Researcher: How does a small helical protein grip a patch of beta strands where tyrosine, leucine and methionine side chains lie among glutamines and acidic loops? The target is elongation factor P from Spirochaetota.

Target sequence: MIKAGAIEKGHCLLIKGDPYLVTEREFVNPGKGAAFSRVKLKNLKTGQVLKETIKTSETVEEADVYDRQVQYLYQDGEAVHVMDTDTYEQFEVPMAGLEEKLQYIKEGETYTLVIWNEQPIDIKLPTKIVYEVTEAPDAVKGDTVTGATKMVTIETGVQVKVPIFIKTGERIMVNTETGEYVERVNS

Starting binder sequence: GESPEQRELRRELREVLEEMARSGNRRARRVAKMLMEILKKPLTKEQLKFLLRFARRLMRKFQ

Structure prediction before any mutation:
């Protein structure tokens, strides 16, 4: 338990059963009435952002949250298996609720595993990752429109919409949060 | 240097990884290569225990 007046940026709070990260904090003393803390919070399970006002005398429960730096091992039908890069301890990240982001995981990258109550609840990918295009169809006959797009397959098996000039064997930067093509990478 | 226990754990792990490297399963072979590279580093007893436990579990899964 922590008093609201002692809340700092970076604290993790348990609010309505969910873990929240304090991303911003402001202390307010209006001169009359109780002082309070205004906090900007991010739900660590959903990413939802909330703003809350809490009297400084009130107490809030802290969430037991910590991060691990992990690398990808393999996946099966139910989970992605990862390994702490320092301790080599292994964790299973359930695919349920994380399917979209987990499809972007590849070897050679280090990811941040978020653990709450001793269970993986999220894995954070770099916002942008470079992938090799493994399959790109030829341009559609007669399609000369500037800005035309096509679907290609990247090395993870995911399909990404890209400009028609992208070819098999090229490298592209993809936004892992939106699934969108960012740019071609020449080396 | 490594303790006698660390040397024994390293030896056991290498044996499992060499067997994994001969597996018909492509995923097992890939993980074996990755762990072989890790074995080139100085490793604590606890790190070796985690790796050995993982390697044995994976071998059972893909046998």
């Amino acid at each position: 338990m922590i008093k609201a007046g002692a809340i700092e940026k970076g604290h993790c709070l348990l609010i309505k059963g969910d873990p929240y990260l304090v991303t911003e904090r402001e202390f307010v003393n209006p001169g009359k009435g109780a002082a309070f803390s205004r906090v900007k919070l991010k739900n660590l399970k959903t990413g939802q952002v909330l703003k809350e006002t809490i009297k400084t005398s009130e107490t809030v429960e802290e969430a037991d949250v910590y991060d691990r730096q992990v690398q990808y091992l393999y996946q099966d039908g139910e989970a992605v298996h990862v390994m702490d890069t320092d301790t080599y301890e292994q964790f299973e990240v359930p695919m349920a609720g994380l399917e979209e982001k987990l499809q972007y995981i590849k070897e050679g990258e280090t990811y941040t595993l978020v653990i709450w109550n001793e269970q993986p609840i999220d894995i954070k990918l770099p916002t942008k990752i470079v992938y090799e295009v493994t399959e790109a169809p030829d341009a559609v006959k007669g399609d000369t429109v500037t800005g035309a797009t096509k679907m290609v397959t990247i090395e993870t098996g995911v399909q990404v919409k890209v400009p028609i000039f992208i070819k098999t064997g090229e490298r592209i930067m993809v936004n892992t949060e939106t699934g969108e093509y960012v740019e071609r990478v020449n080396s | 240097g490594e303790s006698p226990e660390q040397r024994e754990l390293r030896r056991e792990l290498r044996e499992v990884l060499e067997e994994m490297a001969r597996s018909g399963n492509r995923r097992a072979r890939r993980v074996a290569k990755m762990l072989m590279e890790i074995l080139k580093k100085p490793l604590t007893k606890e790190q070796l225990k985690f790796l050995l436990r993982f390697a044995r579990r994976l071998m059972r899964k893909f046998q």

Modeller: The binder has to cover those greasy surfaces while accommodating the polar groups around them. Its second and third helices face the target's L73, Y74, M83 and Y88, with D76 and E107 in neighbouring loops. The structures and outcomes here are all predictions, with no measured affinities behind them. Each trial mutates the best design so far, the incumbent, and is compared with it.

Researcher: What does F50W+F54M+L58A do? In the binder's third helix, F50 contacts the target's Y88, E89 and Q90, F54 lies against L73, Y74 and Q90, and L58 rests on Y74.

Modeller: It comes out behind in the prediction, with no reliable placement on the target. Lost packing around Y74 could contribute, but the mutations cannot be judged separately.

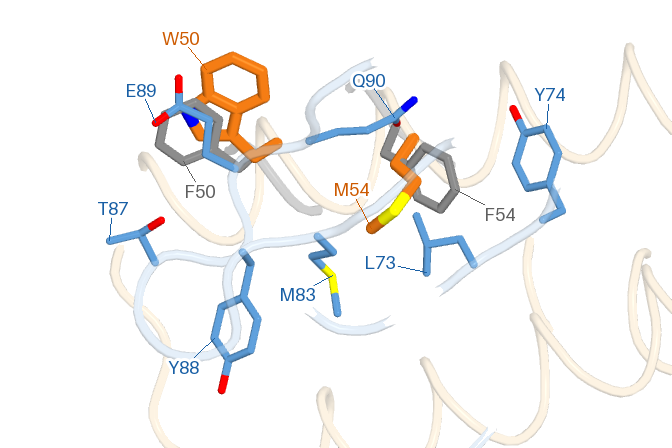
F54M and F50W near the target's L73, Y74, Y88 and Q90, with old side chains gray, new ones orange and target residues blue. These views use one predicted model apiece and draw its polar contacts as dashes; the text follows the consensus of the predictions, so the two can differ.

Researcher: And L51D, in the same helix? The leucine touches the target's M83 and Y88.

Modeller: That variant is far less likely to bind, by the model, and its position is uncertain. Burying a carboxylate against methionine and an aromatic ring probably costs too much lost hydration.

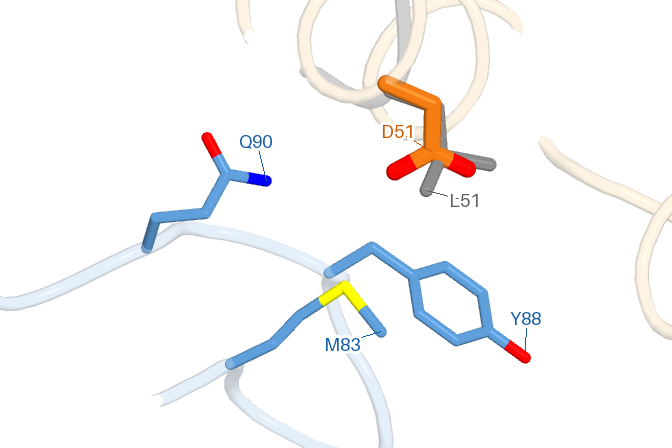
L51D laid onto the earlier design's pose, beside the target's M83, Y88 and Q90.

Researcher: What about I38Y+Q47L+F54Y? I38, in helix two, touches the target's Y88. Q47, in helix three, touches T87 and Y88 and hydrogen-bonds to the D86 backbone, while F54 covers L73, Y74 and Q90.

Modeller: It is far inferior by the score, and no dependable complex emerges. The added tyrosines may crowd the interface, though no mutation is isolated.

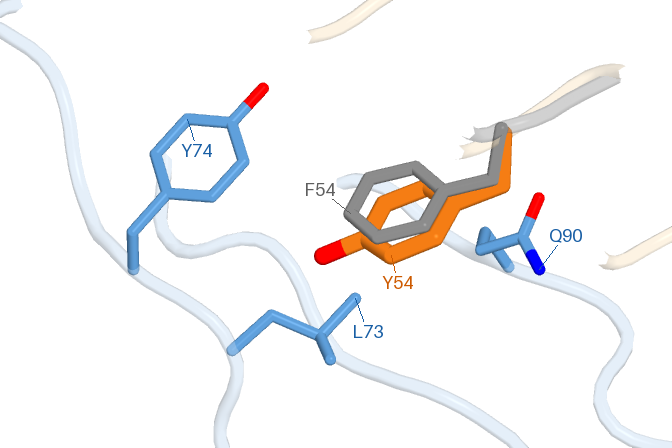
F54Y laid onto the earlier design's pose, with the target's L73, Y74 and Q90.

Researcher: How does R27F+R30H+I38M fare, all in helix two? R27 lies on the target's Y74 and hydrogen-bonds to the Q75 backbone, R30 forms a salt bridge with E107, and I38 meets Y88.

Modeller: It is predicted to weaken binding greatly, leaving the docking unresolved. Losing both arginines' polar interactions might matter, but so might the methionine.

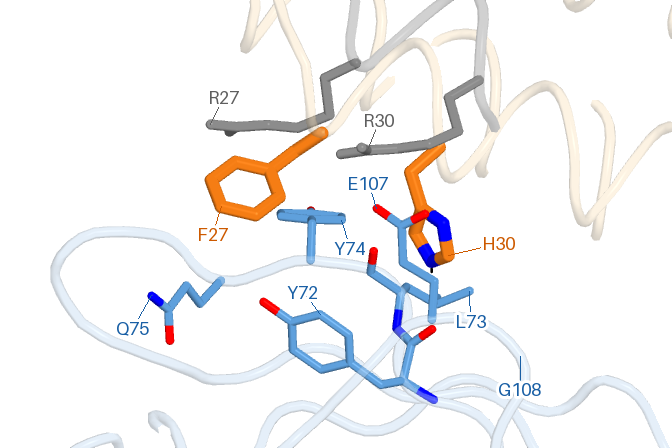
R30H and R27F near the target's Y74, Q75 and E107.

Researcher: And R27N+M34I+F62Y? R27 has those contacts with Y74 and Q75, M34 in helix two touches the target's L73, and F62, near the end of helix three, has no steady partner.

Modeller: This comes out ahead in the prediction and becomes the incumbent. N27 stays on Y74 without the Q75 hydrogen bond, I34 stays on L73, and Y62 grazes Y74 and D76. The binder's F50 comes off Y88. A less flexible isoleucine may suit L73, but the credit belongs to the set.

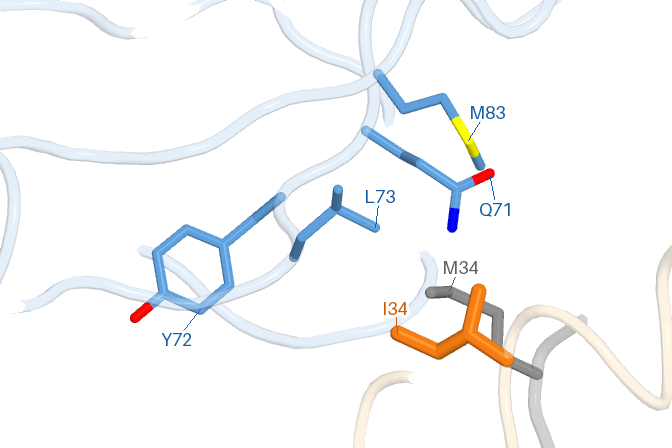
M34I beside the target's Q71, Y72, L73 and M83.

Researcher: What of Q47W? The glutamine still bonds to the target's D86 backbone and touches T87 and Y88.

Modeller: The model makes binding much less likely. W47 keeps the T87 and Y88 contacts without the hydrogen bond, and F50 returns to Y88. The large indole may fit awkwardly beside this loop, although the contacts alone don't explain the drop.

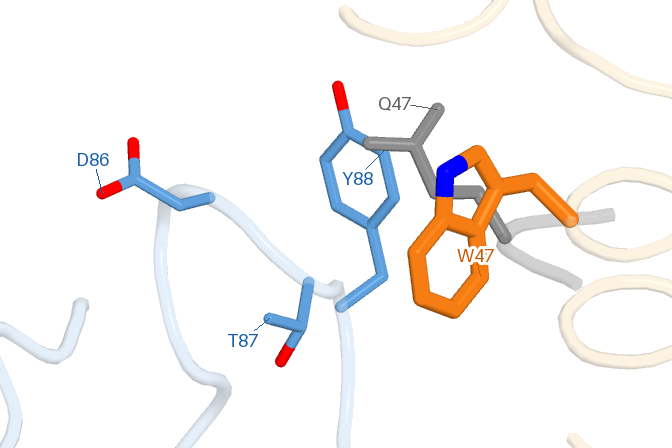
Q47W with the target's D86, T87 and Y88.

Researcher: Then I34A, where the isoleucine sits against the target's L73?

Modeller: It falls far behind in the prediction, with no trustworthy binding arrangement. Alanine is probably too short to cover L73 as isoleucine and methionine do.

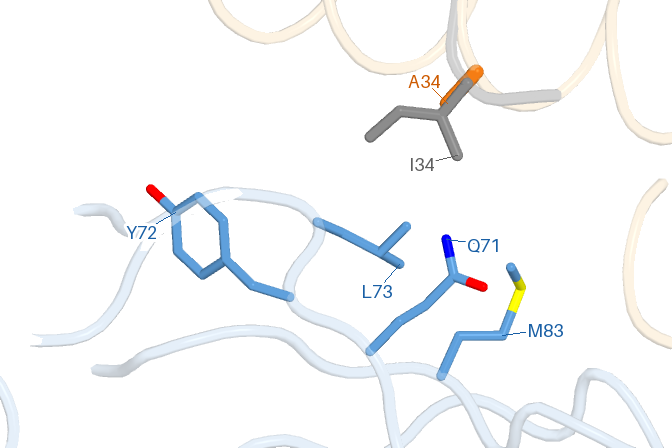
I34A near the target's Q71, Y72, L73 and M83.

Researcher: What happens with V31M+L43S+L51A? V31, in helix two, touches the target's Y74. L43, in the loop before helix three, and L51 both touch Y88.

Modeller: By the score it is far inferior, and the model cannot place it with confidence. Shortening both leucines could uncover Y88, or methionine could crowd Y74. This trial cannot tell those apart.

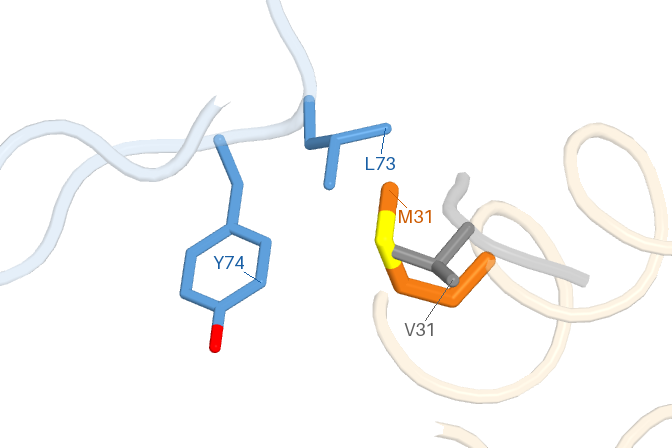
V31M beside the target's L73 and Y74.

Researcher: And Q47V, at the glutamine that meets the target's D86 backbone, T87 and Y88?

Modeller: It is predicted to strengthen binding and is carried forward. V47 touches only Y88, while the binder's R30 gains packing on Y74, and F50 on Y88 and Q90. Valine and tryptophan both give up the hydrogen bond, so size probably separates them, with the compact side chain letting the helices settle.

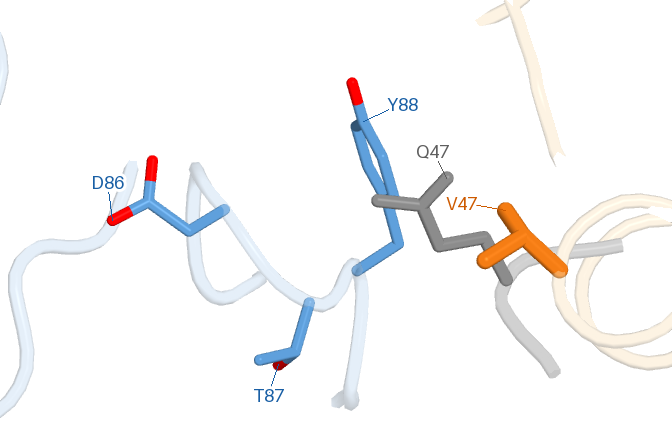
Q47V with the target's D86, T87 and Y88.

Researcher: How about L43W, at the loop leucine resting on the target's Y88?

Modeller: That is much less likely to bind, by the model. W43 still touches Y88 and the binder's Y62 gains contact with Y74, but I38 loses its contact with M83. The extra bulk may push helix two out of place.

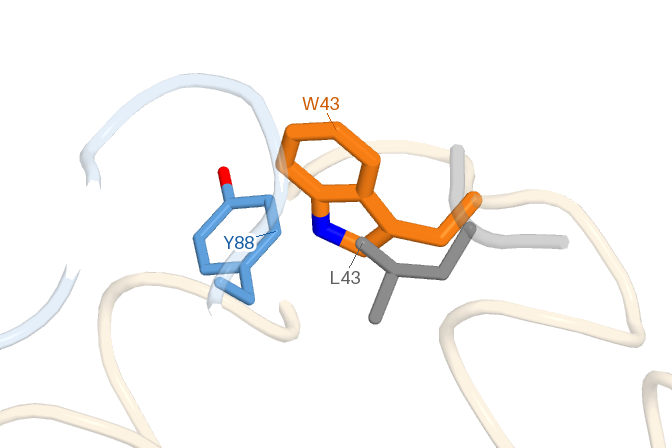
L43W next to the target's Y88.

Researcher: And N27K? In the incumbent, the asparagine lies on the target's Y74 and also hydrogen-bonds to the Q75 backbone.

Modeller: The prediction puts it well behind. Lysine keeps both interactions, yet R30 comes off Y74 and F50 off Y88. The longer, charged side chain may shift the binder, though its own contacts offer no explanation.

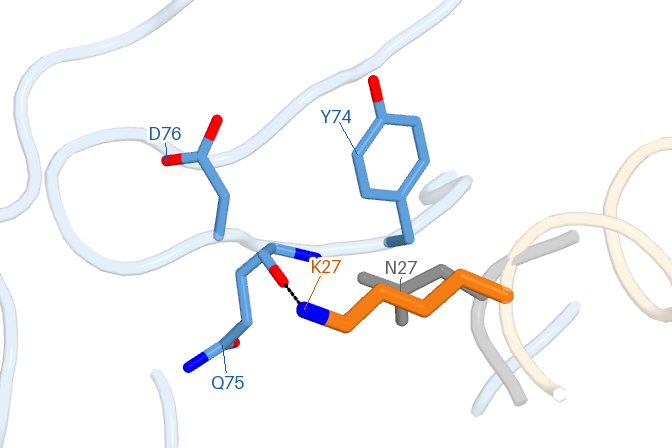
N27K near the target's Y74, Q75 and D76.

Researcher: What does F50N do? The phenylalanine now spans the target's Y88, E89 and Q90.

Modeller: It is superior by the score and takes over as the incumbent. N50 only brushes Y88 and Q90, while Y62 gains packing on Y74. This partly polar stretch of strand apparently needs no aromatic partner, and a smaller amide may ease the fit elsewhere.

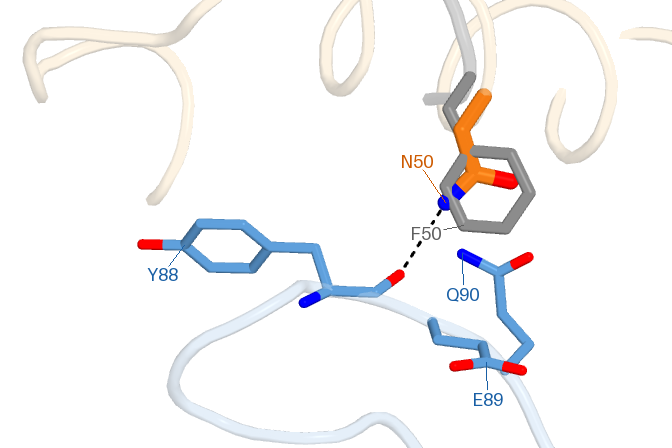
F50N beside the target's Y88, E89 and Q90.

Researcher: Then N50Q, lengthening the side chain that brushes Y88 and Q90?

Modeller: The prediction is about level, so asparagine stays. Q50 hydrogen-bonds to the target's Q90 and the Y88 backbone. Those bonds may merely replace ones to water, giving little net gain.

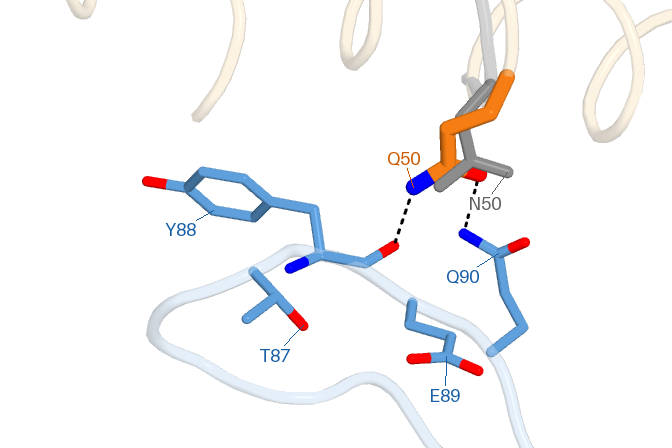
N50Q with the target's T87, Y88, E89 and Q90.

Researcher: And K61Y? This lysine, late in helix three, forms a salt bridge with the target's D76.

Modeller: Predicted binding is essentially unchanged, and the incumbent stands. Y61 finds no lasting partner, which suggests the salt bridge adds little, as is common where water competes.

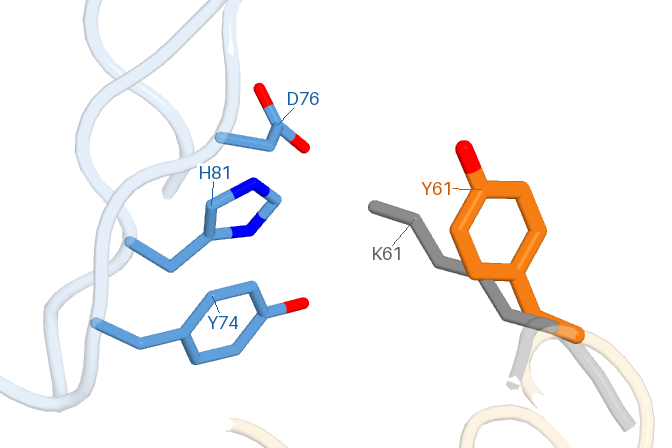
K61Y near the target's Y74, D76 and H81.

Researcher: What about R30L? The arginine touches the target's Y72 and Y74 and pairs with E107.

Modeller: It is about equal by the score and is not kept. L30 touches only E107, and the binder's R26 picks up the salt bridge. That neighbour may compensate, so the charge pairing could still matter.

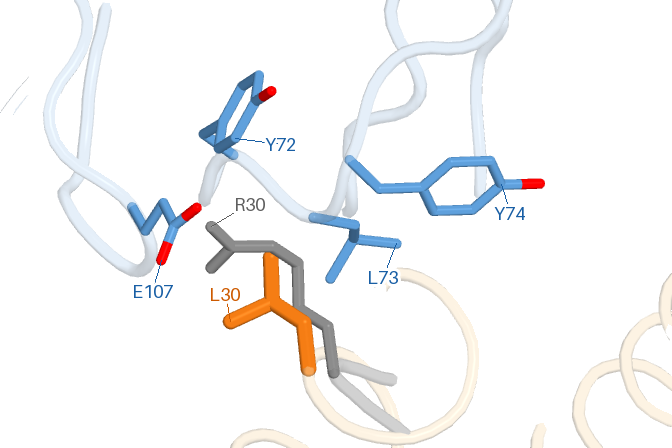
R30L with the target's Y72, L73, Y74 and E107.

Researcher: And I38R, where the isoleucine lies against the target's M83 and Y88?

Modeller: It is predicted to weaken binding, so isoleucine stays. R38 keeps Y88 and hydrogen-bonds to Q71, but leaves M83. The new bond probably fails to repay the lost nonpolar packing and the cost of bringing a charge there.

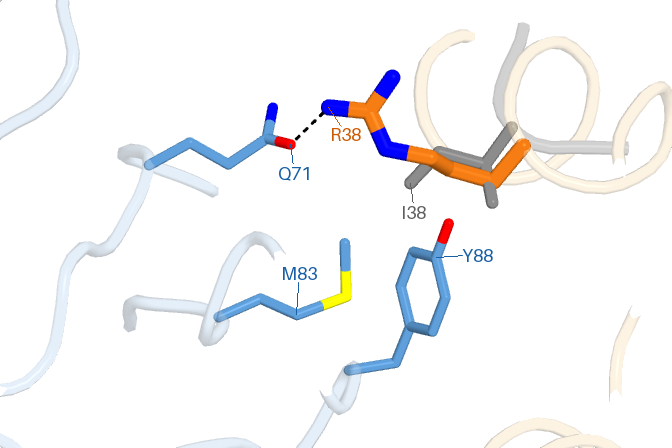
I38R beside the target's Q71, M83 and Y88.

Researcher: Which design is best overall?

Modeller: The one carrying R27N+M34I+Q47V+F50N+F62Y. It is far superior to the start by the score, with a confidently predicted interface.

Its sequence is: GESPEQRELRRELREVLEEMARSGNRNARRVAKILMEILKKPLTKEVLKNLLRFARRLMRKYQ

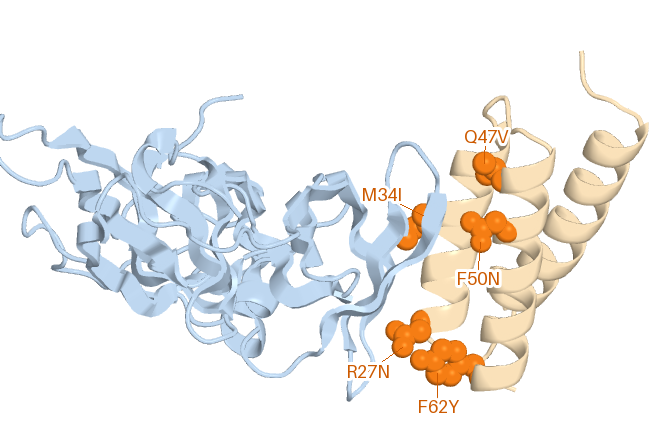
The final complex, target pale blue and binder pale orange, with side chains that differ from the start as orange spheres.

Researcher: What does this target want from a binder?

Modeller: The predictions favor close nonpolar cover of its strands. The binder's I34 and F54 meet L73, L35 and I38 meet M83, and I38, L43 and V47 surround Y88. V31, L58 and Y62 lie on Y74, although these, L35 and F54 are never mutated alone.

They favor medium aliphatic side chains at binder positions 34, 38, 43 and 51, compact valine at 47, asparagine over lysine at 27, and either amide at 50. Positions 30 and 61 each tolerate losing their charge, with R26 possibly standing in for R30. The changes to avoid are charges at 38 or 51, tryptophan at 43 or 47, and alanine at 34. Extra hydrogen bonds are no guarantee of stronger predicted binding here.